The target is a bacteriocin immunity protein from Leuconostoc: MNSQKQQLWDNMSVLVTDNTLSEMEKEILGIANKALRGGLDEEMIAIDLKHELSFLSSNQPLSKNMGPFLTELSRLYLDYDRRDNMSI

The starting antibody Fv, with heavy (HC) and light (LC) chains each numbered sequentially: VH: QITLKESGPTLVKPTQTLTLTCTFSGFEDFLRFGAVSWIRQPPGKALEWLASINSDDGKSYNPSLKSRLTVTKDTSKNQVVLTMTNMDPVDTATYYCAREVGSFIGYWGQGTLVTVSS VL: DIQMTQSPSSLSTSVGDRVTITCRASQDISNILAWYQQKPGKAPKLLIYDATRLFSGVASRFSGSGSGTDFTFTISSLQPEDVATYFCQQGYSTPFTFGQGTKLEIK

Co-folded model of the target and the binder:
């Protein structure tokens, strides 16, 4: 894992404790963080995380502090063409 | 480190109901994140997707088999259960449970051969 | 349902050769396509996802290209351990569907 990807996941571990996030956002990030620490593949986690957050965002706007995280996640793990069918 | 294991009968008579259980290990909250699917492969033939169950208990089924299939999960046991009614010899196949990664299949169980014969 | 058609159905070639396998979807599936390797008696293994992206732990000699309806899988230099059946899968819409497979052998 390169240093930019490591920084993304380190930032997620801090974000999971951000009290300005909704309970659902904290739950989704918390599960992703546990999966990463449990040795699940980070590309699987990244793909799944985007799908879960896309579903959540279709029901309500995501919290402000989620924006920089999602931008960096999309830059590091998703390529140019995945987003034809995604709301994020 | 994450493992999936199918369990259930290996021989079923025509008209009987098949019940297969997939047990996940290596991560406690496995079924609270992502989706699990059942896929079968008849001997020498292409894979056929049967059903999926996602993290919020949403289910989808192959339309050609929907009336015969039920998928459920027990998150506390890390288990997903497939039930297929009215089995026929053409349903003889290796049945896989699998963990989806997005729209693709990232992790597969070893598979279990189910033979349907009188 | 989206039909996935692979070509060729079988291929016999030498170690070190470049291998090319194609997959055509019956409709536009964007880049939502995966390639799998399956050895006899074993479960499939994901190699390529989103048409071009190498899955974790997969050797760099495997690659994929294409979008829309036409997709290509390539092994840059065939190794003995690459003897297997390879198949594509669309993830654009349910039911998820698979190509019939390409059996790769070494002569």
């Amino acid at each position: 894992m390169n240093s930019q990807k490591q920084q993304l996941w380190d930032n997620m571990s801090v974000l999971v404790t951000d009290n300005t996030l909704s309970e659902m956002e904290k739950e989704i990030l918390g599960i992703a963080n546990k999966a990463l620490r449990g040795g699940l593949d980070e590309e699987m986690i990244a793909i799944d995380l985007k799908h879960e957050l896309s579903f959540l965002s279709s029901n309500q706007p995501l919290s402000k502090n989620m924006g920089p995280f999602l931008t960096e996640l999309s830059r590091l793990y998703l390529d140019y063409d995945r987003r034809d069918n995604m709301s994020i | 480190q994450i493992t999936l294991k199918e369990s259930g009968p290996t021989l079923v008579k025509p008209t009987q109901t098949l019940t297969l259980t997939c047990t996940f290990s290596g991560f406690e909250d496995f079924l609270r994140f992502g989706a699990v699917s059942w896929i079968r492969q008849p001997p020498g033939k292409a894979l056929e997707w049967l059903a999926s169950i996602n993290s919020d208990d949403g289910k989808s089924y192959n339309p050609s088999l929907k009336s015969r299939l039920t998928v459920t999960k027990d998150t506390s046991k890390n288990q997903v259960v497939l039930t297929m009614t009215n089995m026929d010899p053409v349903d003889t196949a290796t049945y896989y449970c699998a963990r989806e990664v997005g729209s693709f299949i990232g992790y597969w169980g070893q598979g279990t051969l189910v033979t349907v014969s009188s | 349902d989206i039909q996935m058609t692979q070509s060729p159905s079988s291929l016999s070639t030498s170690v070190g050769d470049r291998v090319t396998i194609t997959c055509r979807a019956s409709q536009d599936i964007s880049n939502i396509l995966a390639w799998y390797q399956q050895k006899p008696g074993k479960a499939p293994k994901l190699l390529i996802y989103d048409a071009t992206r190498l899955f974790s732990g997969v050797a760099s000699r495997f690659s994929g290209s294409g979008s829309g309806t036409d997709f290509t899988f390539t092994i840059s230099s065939l190794q003995p351990e690459d003897v297997a059946t390879y198949f594509c899968q669309q993830g654009y819409s349910t039911p998820f569907t698979f190509g019939q497979g390409t059996k790769l052998e070494i002569k």

All structures and outcomes here are computed rather than measured, so real binding may differ.

## Trial 1: HC position 30

Is the target predicted to be bound less tightly after HC F30W?

Result: No, about equally tightly. Neither phenylalanine nor the larger tryptophan keeps a lasting contact with the target from this CDR-H1 position. The starting design remains the current lead.

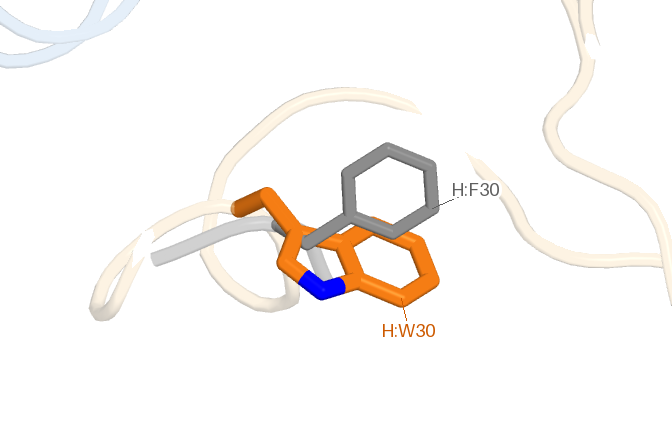
HC F30W, with the old side chain gray and the new one orange; target residues, blue in close-ups, are too distant to appear here. Dashes in these pictures mark polar contacts in a single prediction; the text goes by what most predictions agree on, which may be fewer bonds.

## Trial 2: HC position 32 and LC position 50

Is predicted binding gained or reduced with HC R32I + LC D50F?

Result: Reduced. Beforehand, HC Arg32 in CDR-H1 only grazes target Ile31, as LC Asp50 in CDR-L2 does target Leu78. Hydrophobic replacements might seem to suit those neighbours, but the variant cannot be placed reliably on the target. Neither mutation can be blamed individually, and both are dropped.

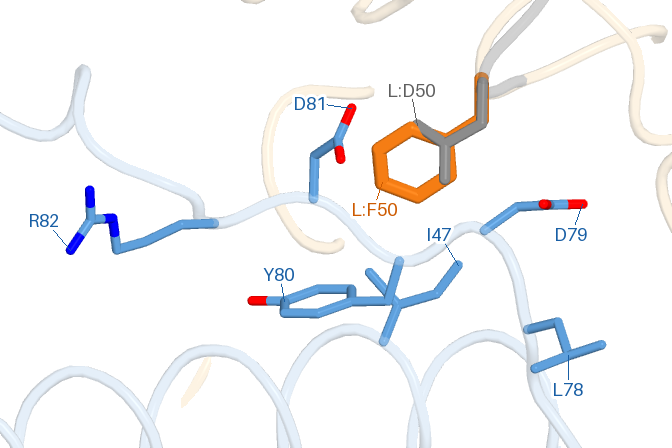
LC D50F with target Ile47 and the stretch from Leu78 to Arg82.

## Trial 3: HC position 56

Does HC D56R favour modelled binding or disfavour it?

Result: Favours it. HC Asp56 in CDR-H2 merely brushes target Phe55, whereas arginine packs against that ring and forms a salt bridge with target Glu52. A longer, positive side chain probably suits this acidic and aromatic patch better. The mutation joins the current lead.

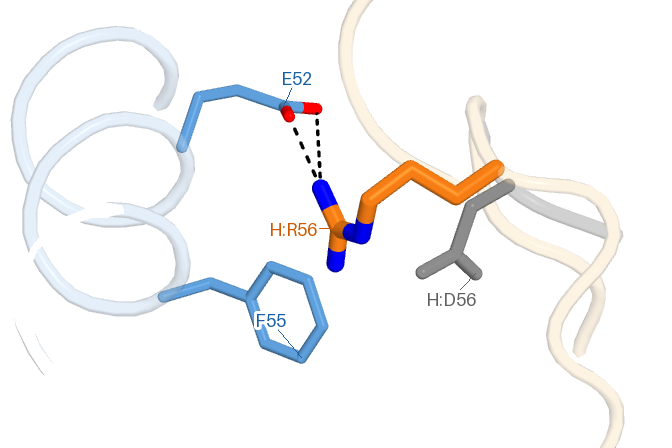
HC D56R with target Glu52 and Phe55.

## Trial 4: HC position 33

Is HC F33K expected to make this antibody a weaker binder?

Result: Yes, much weaker. HC Phe33 in CDR-H1 lies against target Ile31, Ala32, Asp48, Leu49 and Glu52. With lysine there, no dependable binding arrangement emerges, which suggests that the current lead relies on the ring's packing. Phenylalanine stays.

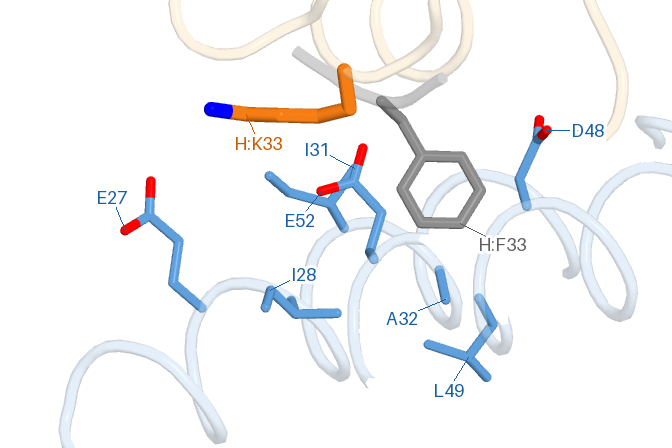
HC F33K laid onto the earlier design's pose, with target residues including Ile31, Asp48, Leu49 and Glu52.

## Trial 5: HC position 30

Would you expect HC F30W to destabilise the complex now that HC Arg56 is present?

Result: No, predicted stability stays about the same. Both rings still lack a consistent target partner, so the extra aromatic surface apparently adds nothing. The current lead is unchanged.

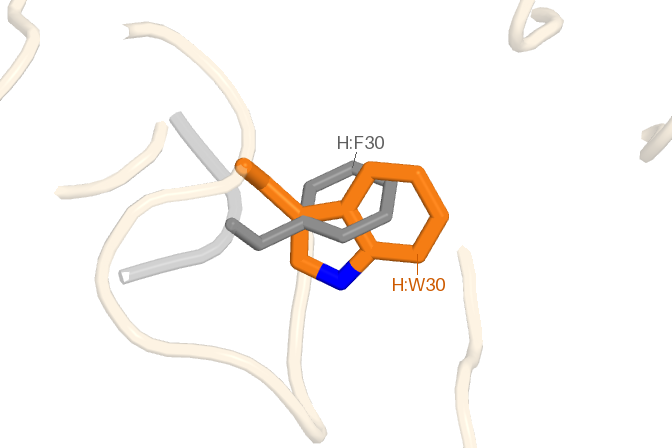
HC F30W, with no target residue near enough to draw.

## Trial 6: HC positions 27 and 34

Will the target be bound less tightly in the model after HC F27Y + G34Y?

Result: Yes, far less tightly, by prediction. In the current lead's CDR-H1, HC Phe27 rests on target Lys34, Ala35 and Leu40, while the HC Gly34 backbone hydrogen-bonds to target Glu52. The variant's position on the target is uncertain. An added hydroxyl could disturb the packing, or a bulky ring replacing glycine could distort the loop, but the effects cannot be separated. Neither mutation is kept.

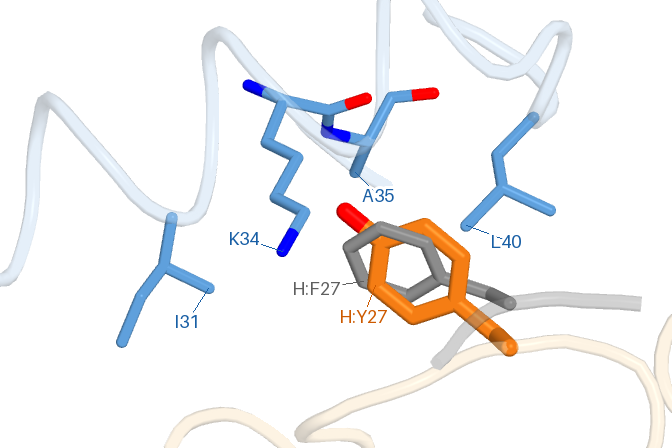
HC F27Y with target Ile31, Lys34, Ala35 and Leu40.

## Trial 7: HC position 55

Is computed binding gained or reduced with HC S55N?

Result: Neither; it's essentially unchanged. Serine and asparagine both hydrogen-bond to target Glu52 from CDR-H2, so either polar group seems adequate. Elsewhere, HC Phe33 gains packing against target Ile28, while HC Gly34 loses its backbone bond to target Glu52. The current lead keeps serine.

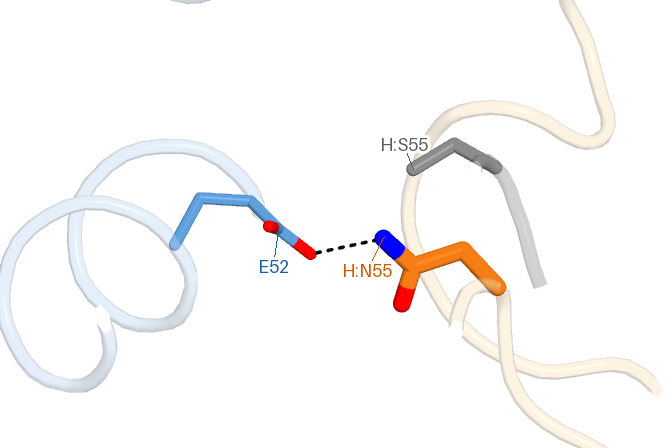
HC S55N with target Glu52.

## Trial 8: LC position 55

Does LC F55L favour predicted binding or disfavour it?

Result: Favours it. LC Phe55 in CDR-L2 hardly reaches target Glu43, but leucine settles against target Met44. The binder shifts, losing the packing of HC Phe33 on target Ala32 and of HC Arg99 on target Met44, along with the hydrogen bond from HC Ser55 to target Glu52. A better hydrophobic fit between leucine and methionine may outweigh those losses. This variant becomes the current lead.

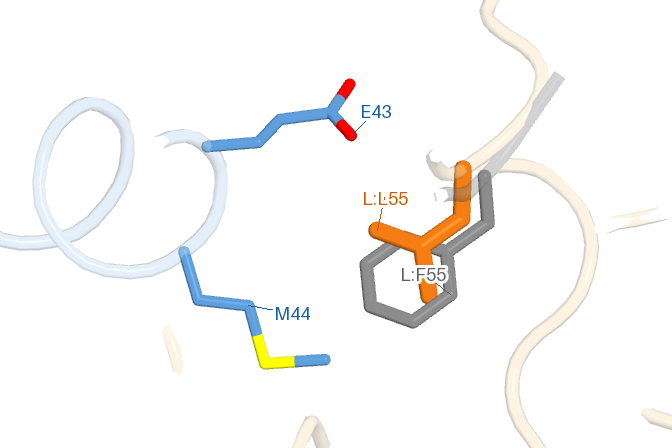
LC F55L with target Glu43 and Met44.

## Trial 9: HC position 30

With LC Leu55 in place, does HC F30W make a weaker predicted binder?

Result: No, predicted binding is about the same. Even after the shift, neither side chain engages the target persistently. The mutation is not carried forward.

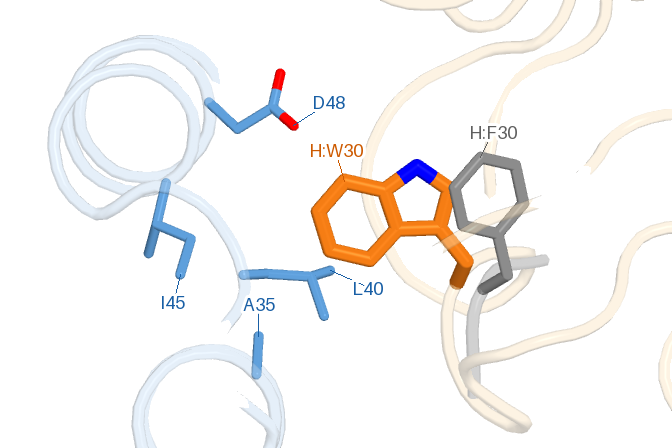
HC F30W with target Ala35, Leu40, Ile45 and Asp48.

## Trial 10: HC position 107

Would you expect HC Y107L to destabilise the binder–target complex?

Result: Yes, the complex is predicted to be less stable. Tyrosine and leucine both pack against target Met44 from CDR-H3, so the contacts alone do not explain the loss. A broad aromatic face may suit methionine better at this spot. HC Tyr107 is retained.

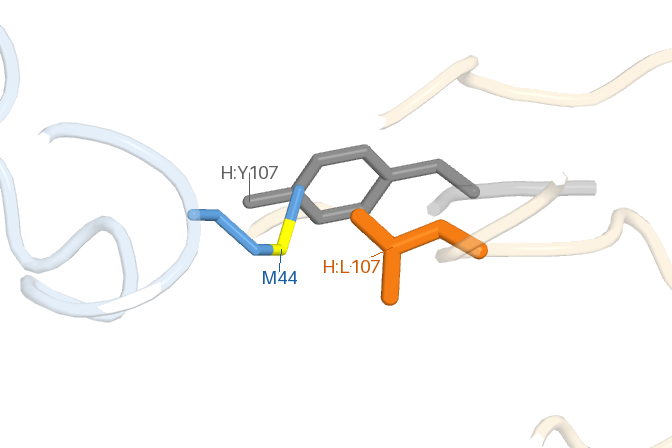
HC Y107L with target Met44.

## Trial 11: HC position 33

Is the target predicted to be bound less tightly after HC F33K, now alongside LC Leu55?

Result: No, more tightly. HC Phe33 packs against target Ile31, Asp48, Leu49 and Glu52, of which lysine keeps only Ile31, and the binder repositions. HC Phe30 now meets target Leu40 and Ile45, HC Phe27 trades target Ile31 and Lys34 for Gly38, and HC Gly34 loses its backbone bond to target Glu52.

Lysine forms no salt bridge, so the benefit probably comes from this repacking of CDR-H1. Only LC F55L distinguishes the background from that of trial 4, suggesting that it makes the rearrangement possible. HC Lys33 enters the current lead.

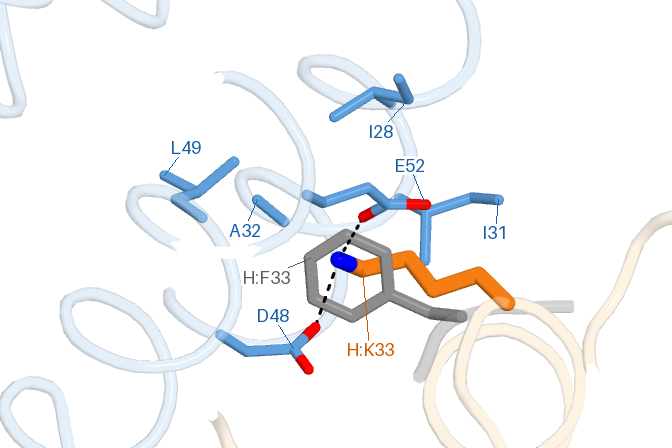
HC F33K with target Ile28, Ile31, Ala32, Asp48, Leu49 and Glu52.

## Trial 12: HC position 101

Is modelled binding gained or reduced with HC V101T?

Result: Greatly reduced. HC Val101 in CDR-H3 sits against target Met44, Ile47 and Asp48, and threonine loses the Asp48 contact. Though similar in shape, it swaps a methyl for a hydroxyl, which is probably costly beside hydrophobic residues. A close approach of like charges, LC Asp50 and target Asp79, also disappears without rescuing the variant. Valine stays.

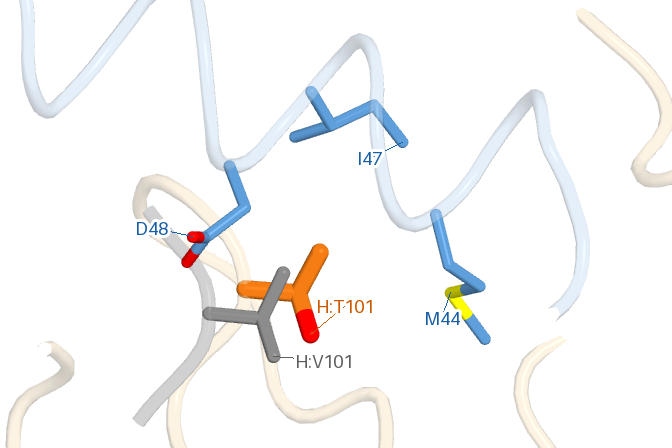
HC V101T with target Met44, Ile47 and Asp48.

## Trial 13: HC position 30 and LC position 56

Does HC F30W + LC S56N favour computed binding or disfavour it?

Result: Favours it. HC Phe30 by now lies against target Ala35, Leu40, Ile45 and Asp48, and tryptophan exchanges Ile45 for Ile31. In CDR-L2, LC Asn56 preserves serine's hydrogen bond to target Asp41 and the backbone bond to Glu43, while adding a hydrogen bond to target Glu42 and packing against Glu43. LC Arg53 also gains packing on target Tyr77, and LC Asp50 is no longer close to target Asp79.

The larger ring may help now that its position is engaged, or the amide may suit the acidic patch, but neither is tested alone in this background. Both join the current lead.

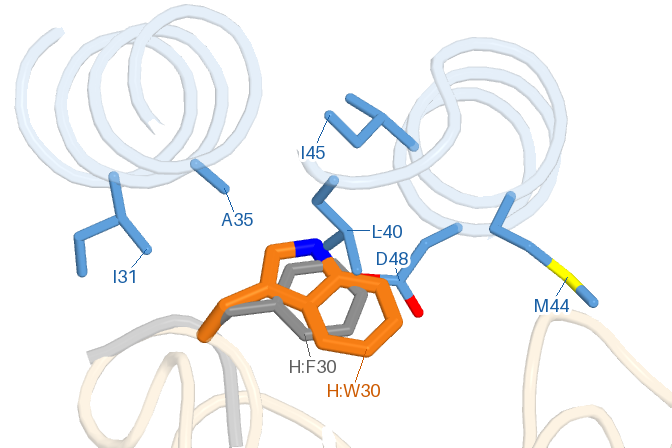
HC F30W with target Ile31, Ala35, Leu40, Met44, Ile45 and Asp48.

## Trial 14: HC position 33

Is HC K33F expected to make this antibody a weaker binder?

Result: Yes, far weaker. Where lysine touches only target Ile31, phenylalanine also reaches Asp48, Leu49 and Glu52. HC Phe27 returns from target Gly38 to Ile31 and Lys34, and HC Glu28 gains a salt bridge with target Lys34. However, HC Trp30 loses target Ile31 and Ala35. The rings at HC positions 30 and 33 may compete for the same surface, with the tryptophan's fit mattering more than the added contacts. Lysine is kept.

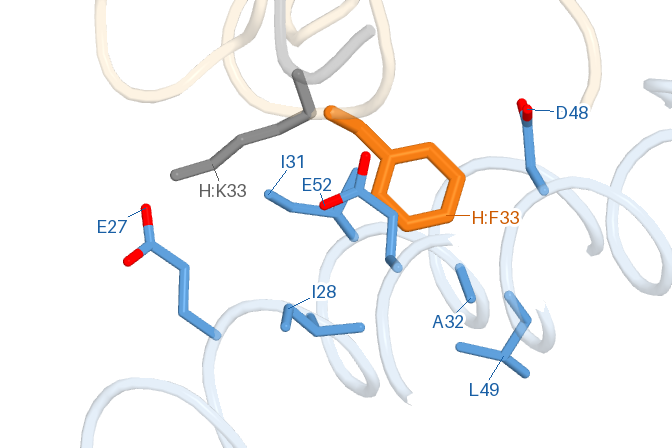
HC K33F with target residues including Ile31, Asp48, Leu49 and Glu52.

## Trial 15: LC position 54

Would you expect LC L54D to destabilise the complex?

Result: No, its predicted stability is much the same. Leucine and aspartate alike only skim target Glu43 from CDR-L2, so this position seems peripheral. LC Asp50 gains a salt bridge with target Arg82, to no evident benefit. The current lead stands.

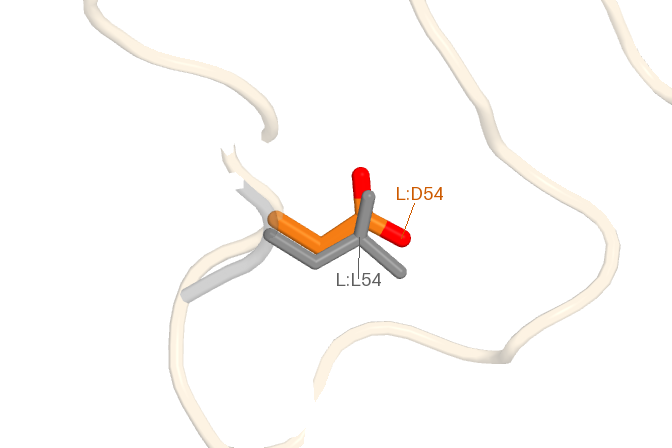
LC L54D, with no target residue close enough to show.

## The best design

The best design comes from trial 13 and is predicted to bind far better than the start. It carries HC F30W + F33K + D56R and LC F55L + S56N.

Its sequence: VH: QITLKESGPTLVKPTQTLTLTCTFSGFEDWLRKGAVSWIRQPPGKALEWLASINSRDGKSYNPSLKSRLTVTKDTSKNQVVLTMTNMDPVDTATYYCAREVGSFIGYWGQGTLVTVSS VL: DIQMTQSPSSLSTSVGDRVTITCRASQDISNILAWYQQKPGKAPKLLIYDATRLLNGVASRFSGSGSGTDFTFTISSLQPEDVATYFCQQGYSTPFTFGQGTKLEIK

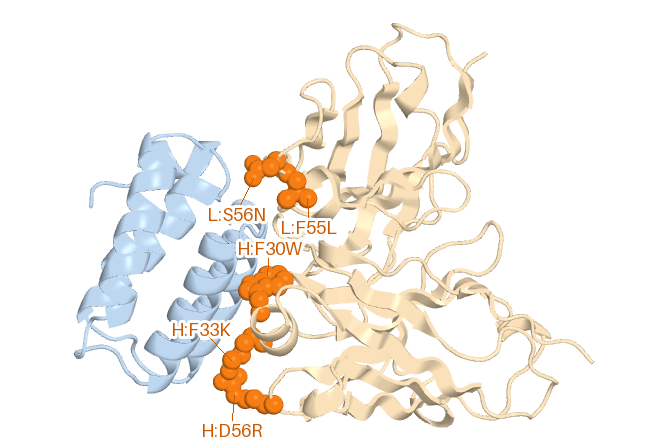
The whole final complex, with the target pale blue, the binder pale orange and the side chains that differ from the start as orange spheres.

## What does this target want from a binder?

The predictions favour hydrophobic cover for two patches. HC Phe27 and Trp30, helped by framework HC Ile2, cover the surface around target Ile31, Ala35 and Leu40. HC Val101, HC Tyr107, LC Tyr49 and LC Leu55 gather around target Met44 and Ile47.

Around these, they favour positive or hydrogen-bonding partners for the target's acids: HC Arg99 for Asp48, LC Tyr49 for Glu43, and LC Asn56 for Asp41 and Glu42. HC Asp29 pairs with target Lys34, and LC Arg53 bonds to the backbone of target Tyr77 and Leu78. HC Arg56 helps when introduced, though it is not among the final design's main contacts.

They disfavour threonine at HC 101, leucine at HC 107, and the pairs HC F27Y + G34Y and HC R32I + LC D50F. The preference at HC 33 depends on context: phenylalanine alongside LC Phe55, but lysine once LC Leu55 is present.